Editing a minibinder against a Bacteroidales HD domain protein

The target is an HD domain protein from Bacteroidales, possibly a single domain of it: MLGNQEKSIVQCAAALACQLHRGQVDKAGVDYFTGHLTTVAKMGSTWQEQIIGYLHDASEDTPNSVEQVLNLLDEKLESLLSDSDREEFTVALRLLNHHLAPDRETYIQRIKRNALAKAVKMHDLTHNMDLSRLPNPTRKDYERVKRYKKEYDYLSKL

The starting minibinder is: MSPELFEKFSPYFRAKRRFLDAEAVDPSGKSPEAVQALRDHNAATADALRQIQALNGGKMSSPDEYEDLFDEGLELYRKWRAENQ

Co-folded model of the target and the binder:
């Protein structure tokens, strides 16, 4: 159960994600914030997972570095994140940012080593594996979902 | 990847390669060289994302599709550089 401060930070992360992804849609034409990002965030069992769920694509899909995203989050907060929370979020967001990895396999391997990034990526994969969201899935969509299932299984193992 | 797209995103591939090389040398990322390589890669990424948006008429395409494209382009850049530098 979230305290008032934690709930406020999650709400600020949601507001930021909405702002940064304004006008973006997924493959089915669904608004990216209300659809994918909110779904992934709501799968989070901790306030950290919910924040990172909202923000996990900010640096992948908008022209904002991880540091810039966290600076923008701090601007919405009445008080700054603690140094330890900011470091935890920086590490997780960098791991989740594919632009910083050399390839998909290494990207997933690095994520597995971090509990927060792993949890959020598994939520992300769960939502992206749902083919019923696509009205006319292509062969590429089926191949992509097959990869996501393998990645999910890999991440779920100790 | 088409030659046109490879040329368009060449600054991104160059910055990413430099970042990855700096990361291999300094995994902590704290040296001035590693900090600068990350900053340059972040700037190149922002520019690449703006260009993707412009190519899609202001819409953002699926991140997964661009992720695969950029991974292909980065490998092509590595091979090109080794053969032509």
């Amino acid at each position: 159960m979230l305290g008032n401060q934690e709930k406020s930070i999650v709400q600020c992360a949601a507001a930021l994600a909405c702002q940064l992804h304004r006008g973006q849609v997924d493959k089915a034409g669904v608004d990216y914030f209300t659809g994918h990002l909110t779904t992934v965030a709501k799968m989070g069992s901790t306030w950290q997972e919910q924040i990172i769920g909202y923000l996990h694509d900010a640096s992948e899909d908008t022209p904002n570095s991880v540091e810039q995203v966290l600076n923008l989050l701090d601007e919405k907060l009445e008080s700054l994140l603690s140094d330890s929370d900011r470091e935890e979020f920086t590490v997780a967001l960098r791991l989740l940012n594919h632009h910083l990895a050399p390839d998909r396999e290494t990207y997933i391997q690095r994520i597995k080593r971090n509990a927060l990034a792993k949890a959020v990526k598994m939520h992300d994969l769960t939502h992206n594996m749902d083919l019923s969201r696509l009205p006319n899935p292509t062969r590429k969509d089926y191949e992509r979902v097959k990869r996501y299932k393998k990645e999910y299984d890999y991440l779920s193992k100790l | 990847m088409s030659p046109e797209l490879f040329e368009k995103f060449s600054p991104y591939f160059r910055a990413k390669r430099r970042f990855l090389d700096a990361e291999a040398v300094d995994p902590s990322g704290k040296s001035p060289e590693a900090v600068q390589a990350l900053r340059d890669h972040n700037a190149a990424t922002a520019d690449a994302l703006r260009q993707i948006q412009a190519l899609n008429g202001g819409k953002m395409s699926s991140p997964d599709e661009y992720e695969d494209l950029f991974d292909e382009g980065l490998e092509l850049y590595r091979k090109w550089r080794a053969e032509n530098q």

Every structure and binding outcome here comes from computational prediction, and none is measured in an experiment.

The first mutant carries K16→A, L38→A and R50→F. On the binder's first helix, K16 hydrogen-bonds to the backbone of target H99 and A101. On the second, L38 grazes target R94 and L100, and R50 rests on target P63. Predicted affinity decreases sharply, and the complex cannot be modelled with confidence. Alanine cannot supply lysine's side-chain hydrogen bonds, which may contribute. The starting sequence remains the working design.

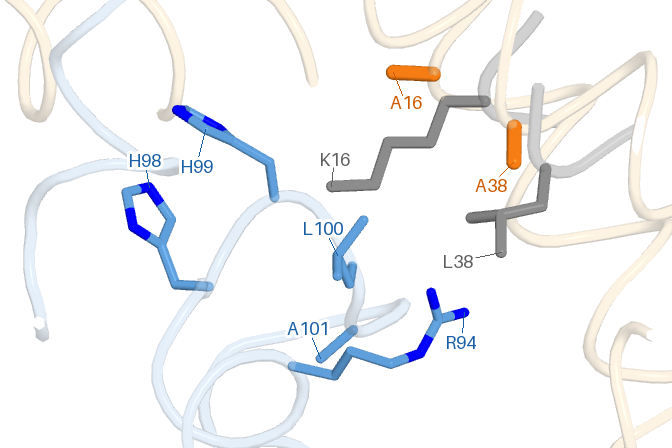
K16→A and L38→A near target R94, H99, L100 and A101, with old side chains in gray, new ones in orange and target residues in blue. Only one of the repeated predictions is pictured each time, with dashes for its possible hydrogen bonds; the text follows the consensus of the predictions, so the two can differ.

Next come K16→R, N42→L and F70→Y. Besides K16's backbone bonds, this touches N42, which lies against target S65, and third-helix F70, which brushes target H99. The result is a large decrease in predicted affinity. R16 bonds to the backbone of target A101 and P102, L42 adds contact with target L100, and Y70 meets target H98. These reasonable-looking contacts do not explain the loss.

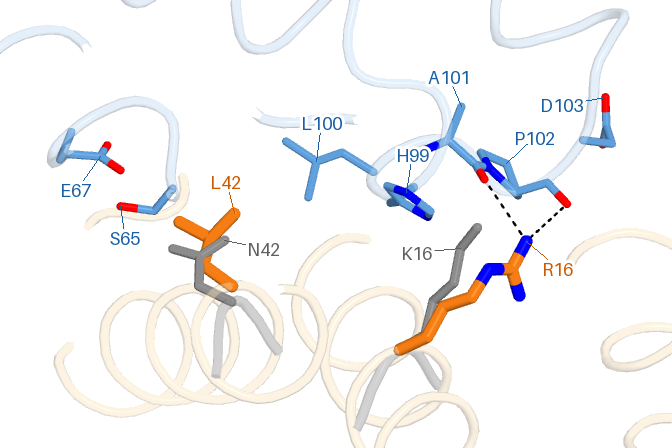
K16→R and N42→L beside target S65 and the H99 to P102 stretch.

Another mutant combines L20→W, P63→N and D64→M. Binder L20 packs against target P102. At the start of the third helix, binder P63 touches target D61, while D64 touches target R144 and hydrogen-bonds to Y148. Predicted affinity decreases steeply. W20 stays on P102, N63 bonds to target Y32, D57 and E60, and M64 meets target N128 and R144 without the Y148 bond. Losing a proline and an aspartate, both well suited to starting a helix, may outweigh the new bonds.

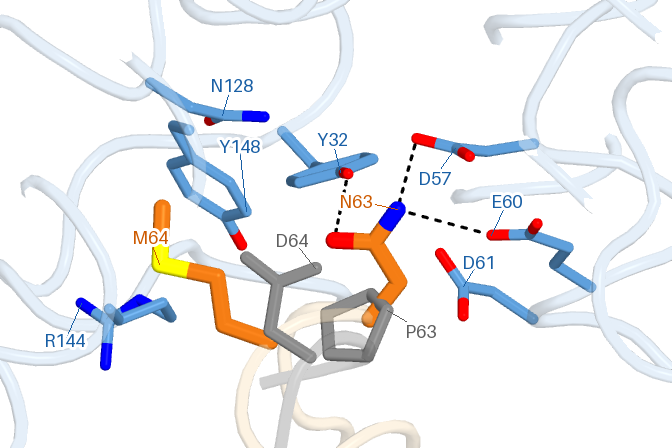
P63→N and D64→M among target Y32, D57, E60, N128, R144 and Y148.

K16→E, L20→M and D71→R alter the lysine bonded to the target backbone, the leucine on target P102 and a third-helix aspartate that hydrogen-bonds to target H98. Again predicted affinity decreases greatly, and no reliable pose emerges. Either charge reversal could be responsible. Glutamate, for instance, cannot donate hydrogen bonds to backbone carbonyls as lysine can.

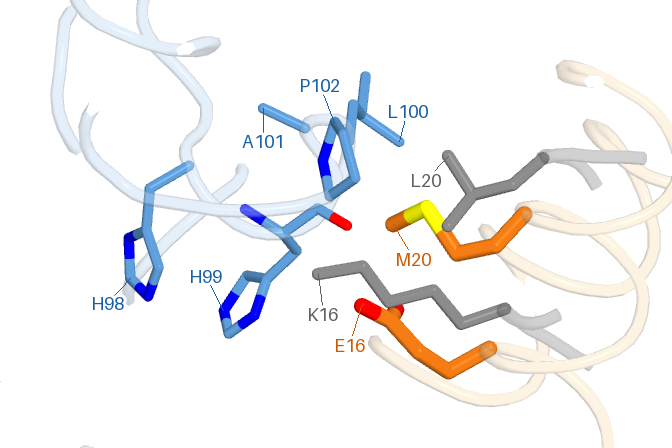
L20→M and K16→E facing target H98 to P102.

With L20→Y, L38→M and R50→M, the edits fall on the residues meeting target P102, R94 and L100, and P63, respectively. They bring a large decrease in predicted affinity. Yet Y20 spreads over target L100 to P102 and bonds to the backbone, M38 packs on R94 and L100, and M50 keeps P63. Binder E67 and D68 even gain salt bridges to target R147 and K140. The contacts offer no explanation, and show that touching more need not mean a better prediction.

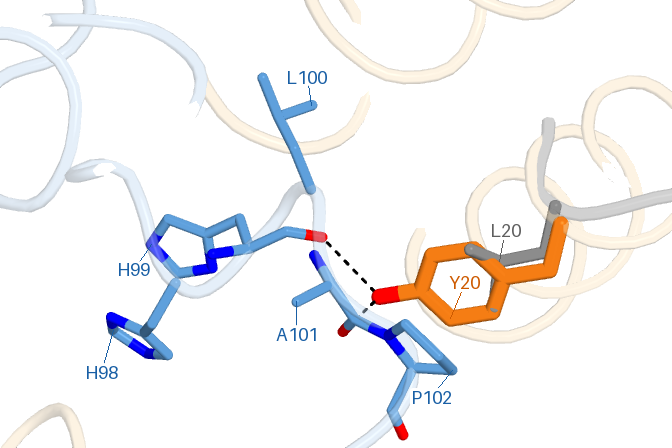
L20→Y alongside target H99, L100, A101 and P102.

The following mutant has Y12→F, N42→E and E67→A. First-helix Y12 both stacks against and hydrogen-bonds to target H99, and N42 touches target S65. Binder E67 bonds to target H98 and pairs with R104, though it lies near the like-charged E60. Predicted affinity decreases. F12 hardly reaches H99 and A67 has no lasting contact, losses that a new salt bridge from E42 to target R94 apparently cannot offset.

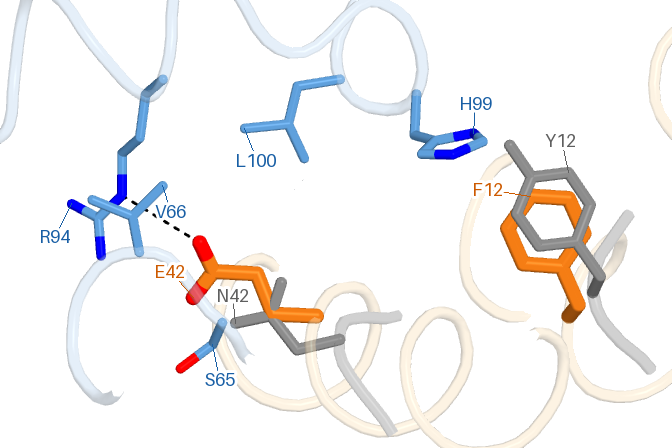
N42→E and Y12→F near target S65, R94 and H99.

R17→Q, S61→A and S62→T change one first-helix residue and two in the loop before the third helix. R17 and S61 have no steady hold on the target, and S62 only skims target K27. Here predicted affinity increases, and the mutant becomes the working design. Q17 stays clear, A61 brushes target Q24, and T62 packs against target D26 and K27. Binder Y66 also gains hydrogen bonds to target D61 and the E60 backbone. Threonine's extra methyl group may help seat the loop, though no edit is tested alone.

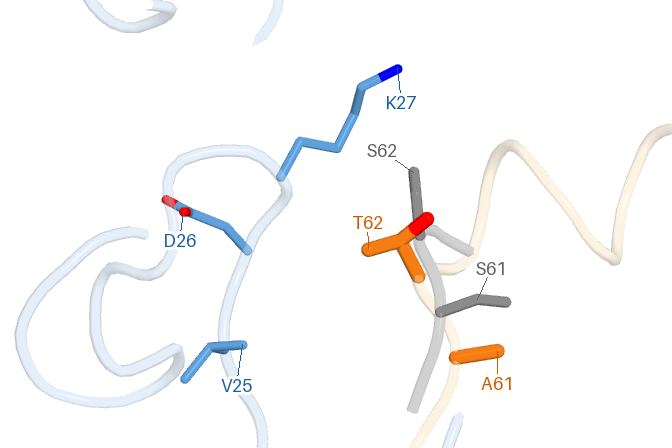
S62→T and S61→A next to target V25, D26 and K27.

On that background come P11→A, N42→Y and L55→E. Of the old residues only N42 steadily touches the target, at S65. Predicted affinity increases again, so these edits are carried into the working design too. Y42 covers target S65 and L100 and hydrogen-bonds to target E67, while A11 and E55 make no lasting contact. The binder loop shifts: M60 reaches target H21, A61 forms a backbone bond to Q24, and T62 trades K27 for V25. Binder K16 gives up its H99 bond but keeps A101. The ring at 42 plausibly fills space that asparagine leaves open, although removing a helix-straining proline could also help.

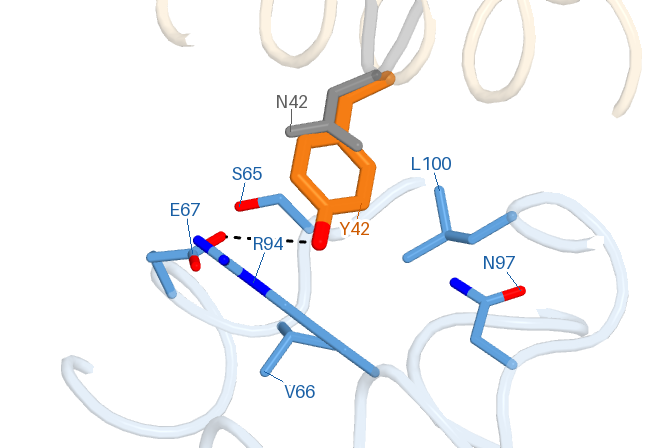
N42→Y near target S65, E67 and L100.

K16→S, L49→M and F70→R replace the lysine bonded to target A101, a second-helix leucine lying on target D61 and T62, and the phenylalanine now packed against target H99. A large decrease in predicted affinity follows. S16 barely reaches H99, M49 extends to target P63, and R70 bonds to H99 and pairs with target E60. Meanwhile binder Y42 loses target E67 and L100, and R50 loses P63. The new salt bridge may come at the expense of the surrounding fit.

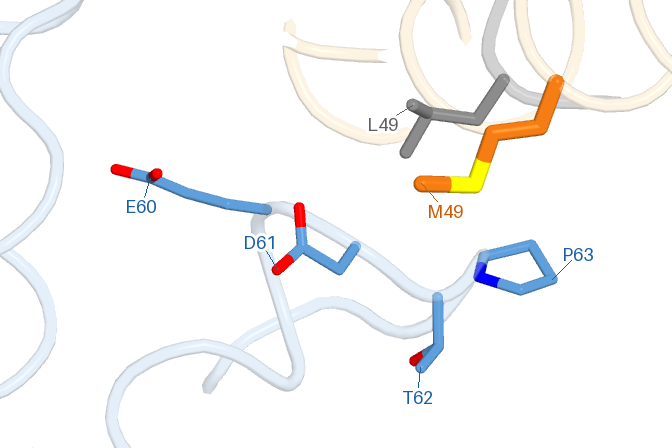
L49→M against target E60 to P63.

Now consider Y42→F, M60→K and Y66→K. Y42 has the contacts just restored by returning to the working design, M60 lies on target H21, Q24 and D61, and Y66 packs on D61 and bonds to its backbone. Predicted affinity is essentially unchanged, and the working design stays. F42 covers target S65, V66 and L100, K60 bonds to the backbone of target L20 and R22, and K66 keeps the D61 backbone bond. The ring at 42 may matter more than its hydroxyl, unless the lysines are compensating.

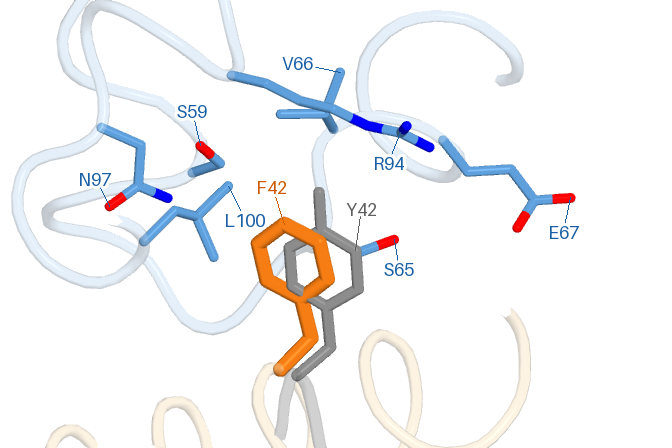
Y42→F among target S65, V66, E67 and L100.

A61→V, D64→H and D68→E come next. A61 bonds through its backbone to target Q24. In the working design, D64 forms salt bridges with target K27 and R144 but sits near the acidic D141, and D68 pairs with target K140 and R144. Predicted affinity holds about level, and the edits are not kept. V61 retains the backbone bond, H64 touches K27 and hydrogen-bonds to R144, and E68 loses steady contact. These salt bridges seem dispensable here, perhaps because they are exposed to water or because H64 eases repulsion from D141.

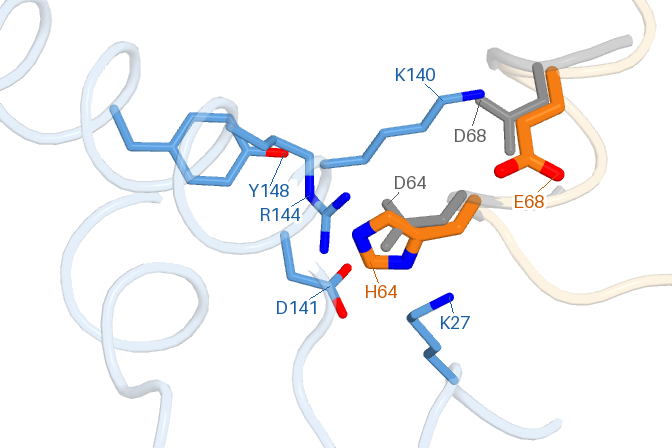
D64→H and D68→E facing target K27, K140, D141 and R144.

The mutant L49→W, D64→S and Y66→E changes the aspartate paired with target K27 and R144, along with both L49 and Y66, which flank target D61. This time predicted affinity decreases. W49 touches D61 but no longer target T62, S64 keeps only K27, and E66 places its negative charge near D61. That repulsion is a likely contributor, since lysine at 66 appears tolerated.

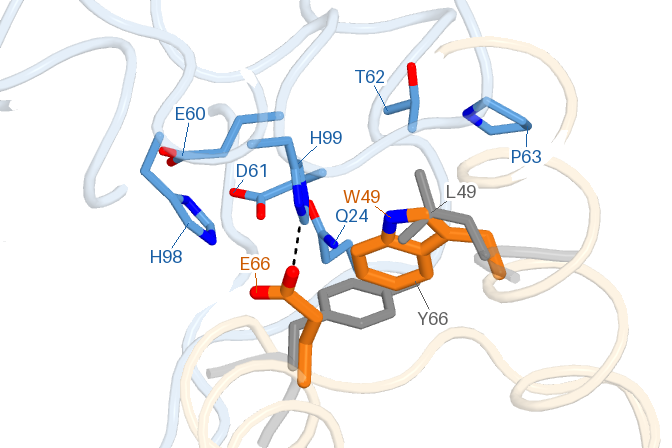
L49→W and Y66→E around target E60, D61 and T62.

A61→Y, T62→R and E67→Q affect the backbone bond to target Q24, the threonine on target V25 and D26, and a binder glutamate now paired with target R144 and R147. The outcome is a decrease in predicted affinity. Y61 preserves the backbone bond, but R62 brings positive charge close to target K27, and Q67 only grazes R147. Both changes plausibly worsen the match with this basic surface.

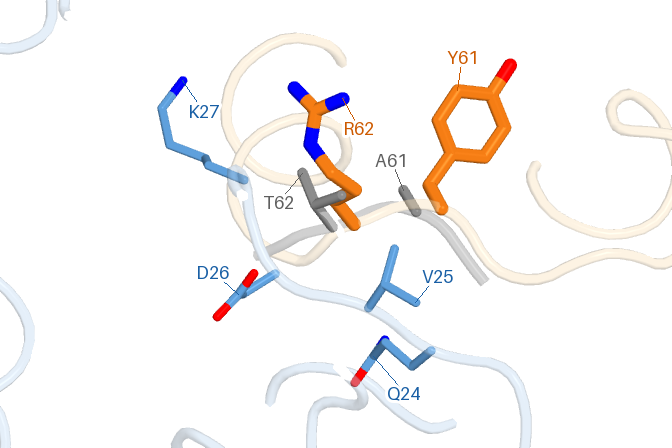
T62→R and A61→Y beside target Q24 to K27.

L20→F, Y42→W and F70→A swap the residues packed on target P102, on S65 and L100, and on H99. Predicted affinity decreases markedly. F20 spreads across target L100 to P102, W42 leaves L100 and E67 for target S59 and P63 to S65, and A70 loses contact. Tryptophan may be too large for tyrosine's place, and alanine too small to reach H99.

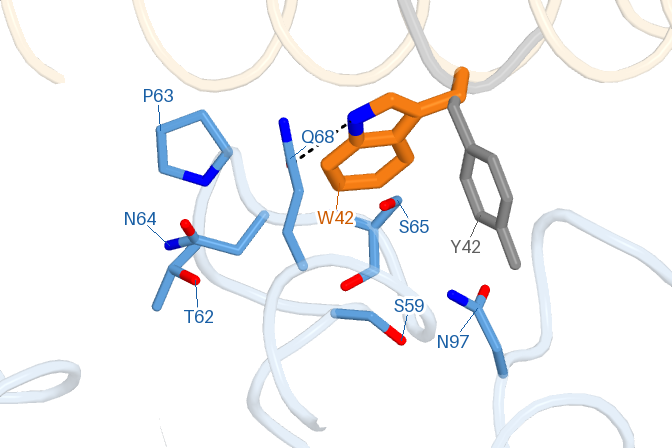
Y42→W near target S59, P63, N64 and S65.

In Y12→V, F19→L and R50→F, the old side chains meet target H99, L100 and P63, respectively. There is a steep decrease in predicted affinity. F50 still lies on P63, but V12 no longer holds H99 and L19 scarcely touches L100. Binder E23 loses its salt bridge to target R110, and H41 its bond to the H99 backbone. Shrinking two aromatics probably loosens the first helix's grip.

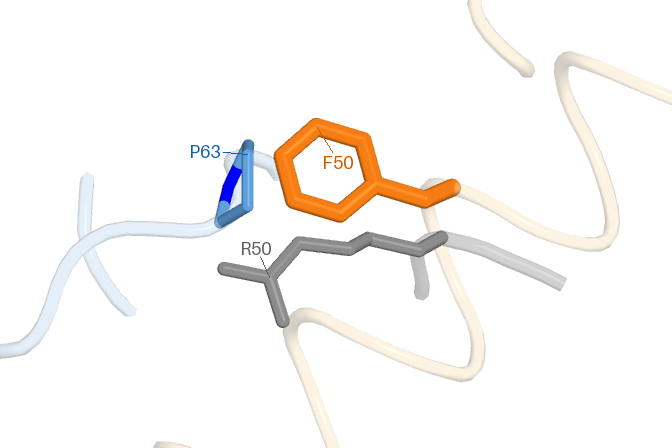
R50→F against target P63.

E23→A, Y42→W and Y66→F remove the first-helix glutamate paired with target R110, enlarge the ring on target S65 and L100, and take the hydroxyl from the tyrosine bonded to the backbone of target D61. Predicted affinity decreases drastically, with no trustworthy pose to inspect. Lost polar bonds and an oversized ring are both possible causes.

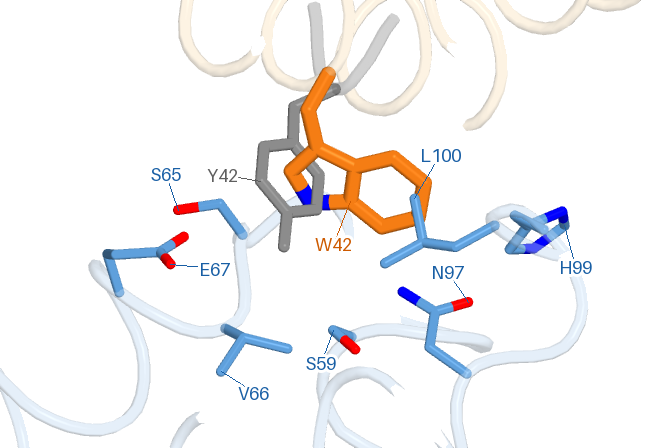
Y42→W near target S65, E67 and L100, with the mutant laid onto the working design's pose.

E23→D, T62→L and E67→F alter the glutamate paired with target R110, the threonine on target V25 and D26, and the glutamate paired with target R144 and R147. Predicted affinity shows a large decrease, and the binder adopts a different pose. D23 and F67 have no steady contacts, while L62 lands on target V10, Q11 and Y54. Shortening one acid and removing the other may release the original placement.

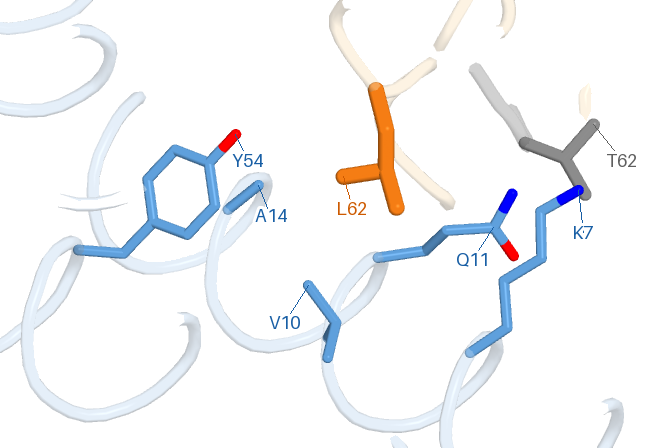
T62→L near target V10, Q11 and Y54, with the old binder laid onto the new pose.

The best design is therefore the working design with P11→A, R17→Q, N42→Y, L55→E, S61→A and S62→T. Its interface is confidently modelled, and its predicted affinity is far above that of the start: MSPELFEKFSAYFRAKQRFLDAEAVDPSGKSPEAVQALRDHYAATADALRQIQAENGGKMATPDEYEDLFDEGLELYRKWRAENQ

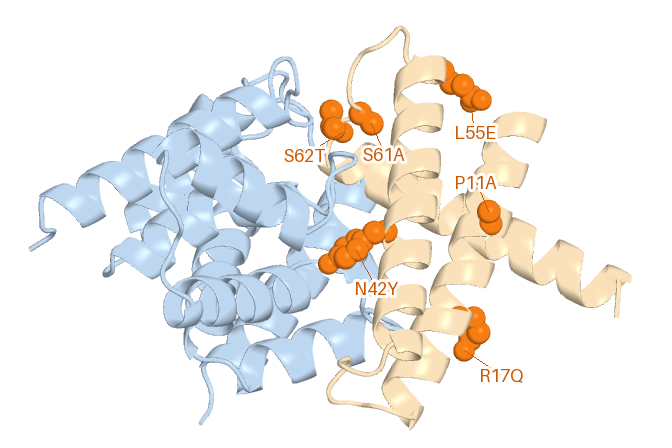
The whole final complex, with the target in pale blue, the binder in pale orange and side chains that differ from the start as orange spheres.

The predictions favor a binder that holds the target's H99 to P102 stretch closely. That means aromatic Y12, F19 and F70, leucine at 20, backbone hydrogen bonds from K16 and H41, and E23 reaching target R110 nearby. Along the second helix, they favor tyrosine or phenylalanine at 42, over target S65 and L100, with L49 and R50 against target D61 to P63. In the binder loop, threonine at 62 suits target V25 and D26. On the third helix, they favor a hydrogen-bond donor at 66 for the target D61 backbone and glutamate at 67 facing target R144 and R147, while binder positions 60, 61, 64 and 68 allow some variation.

The predictions disfavor replacing binder K16, L20 or R50, shrinking the aromatics, putting tryptophan at 42, and placing like charges beside target D61 or K27. Because edits always come in groups, these are patterns across mutants and not proven effects of single residues.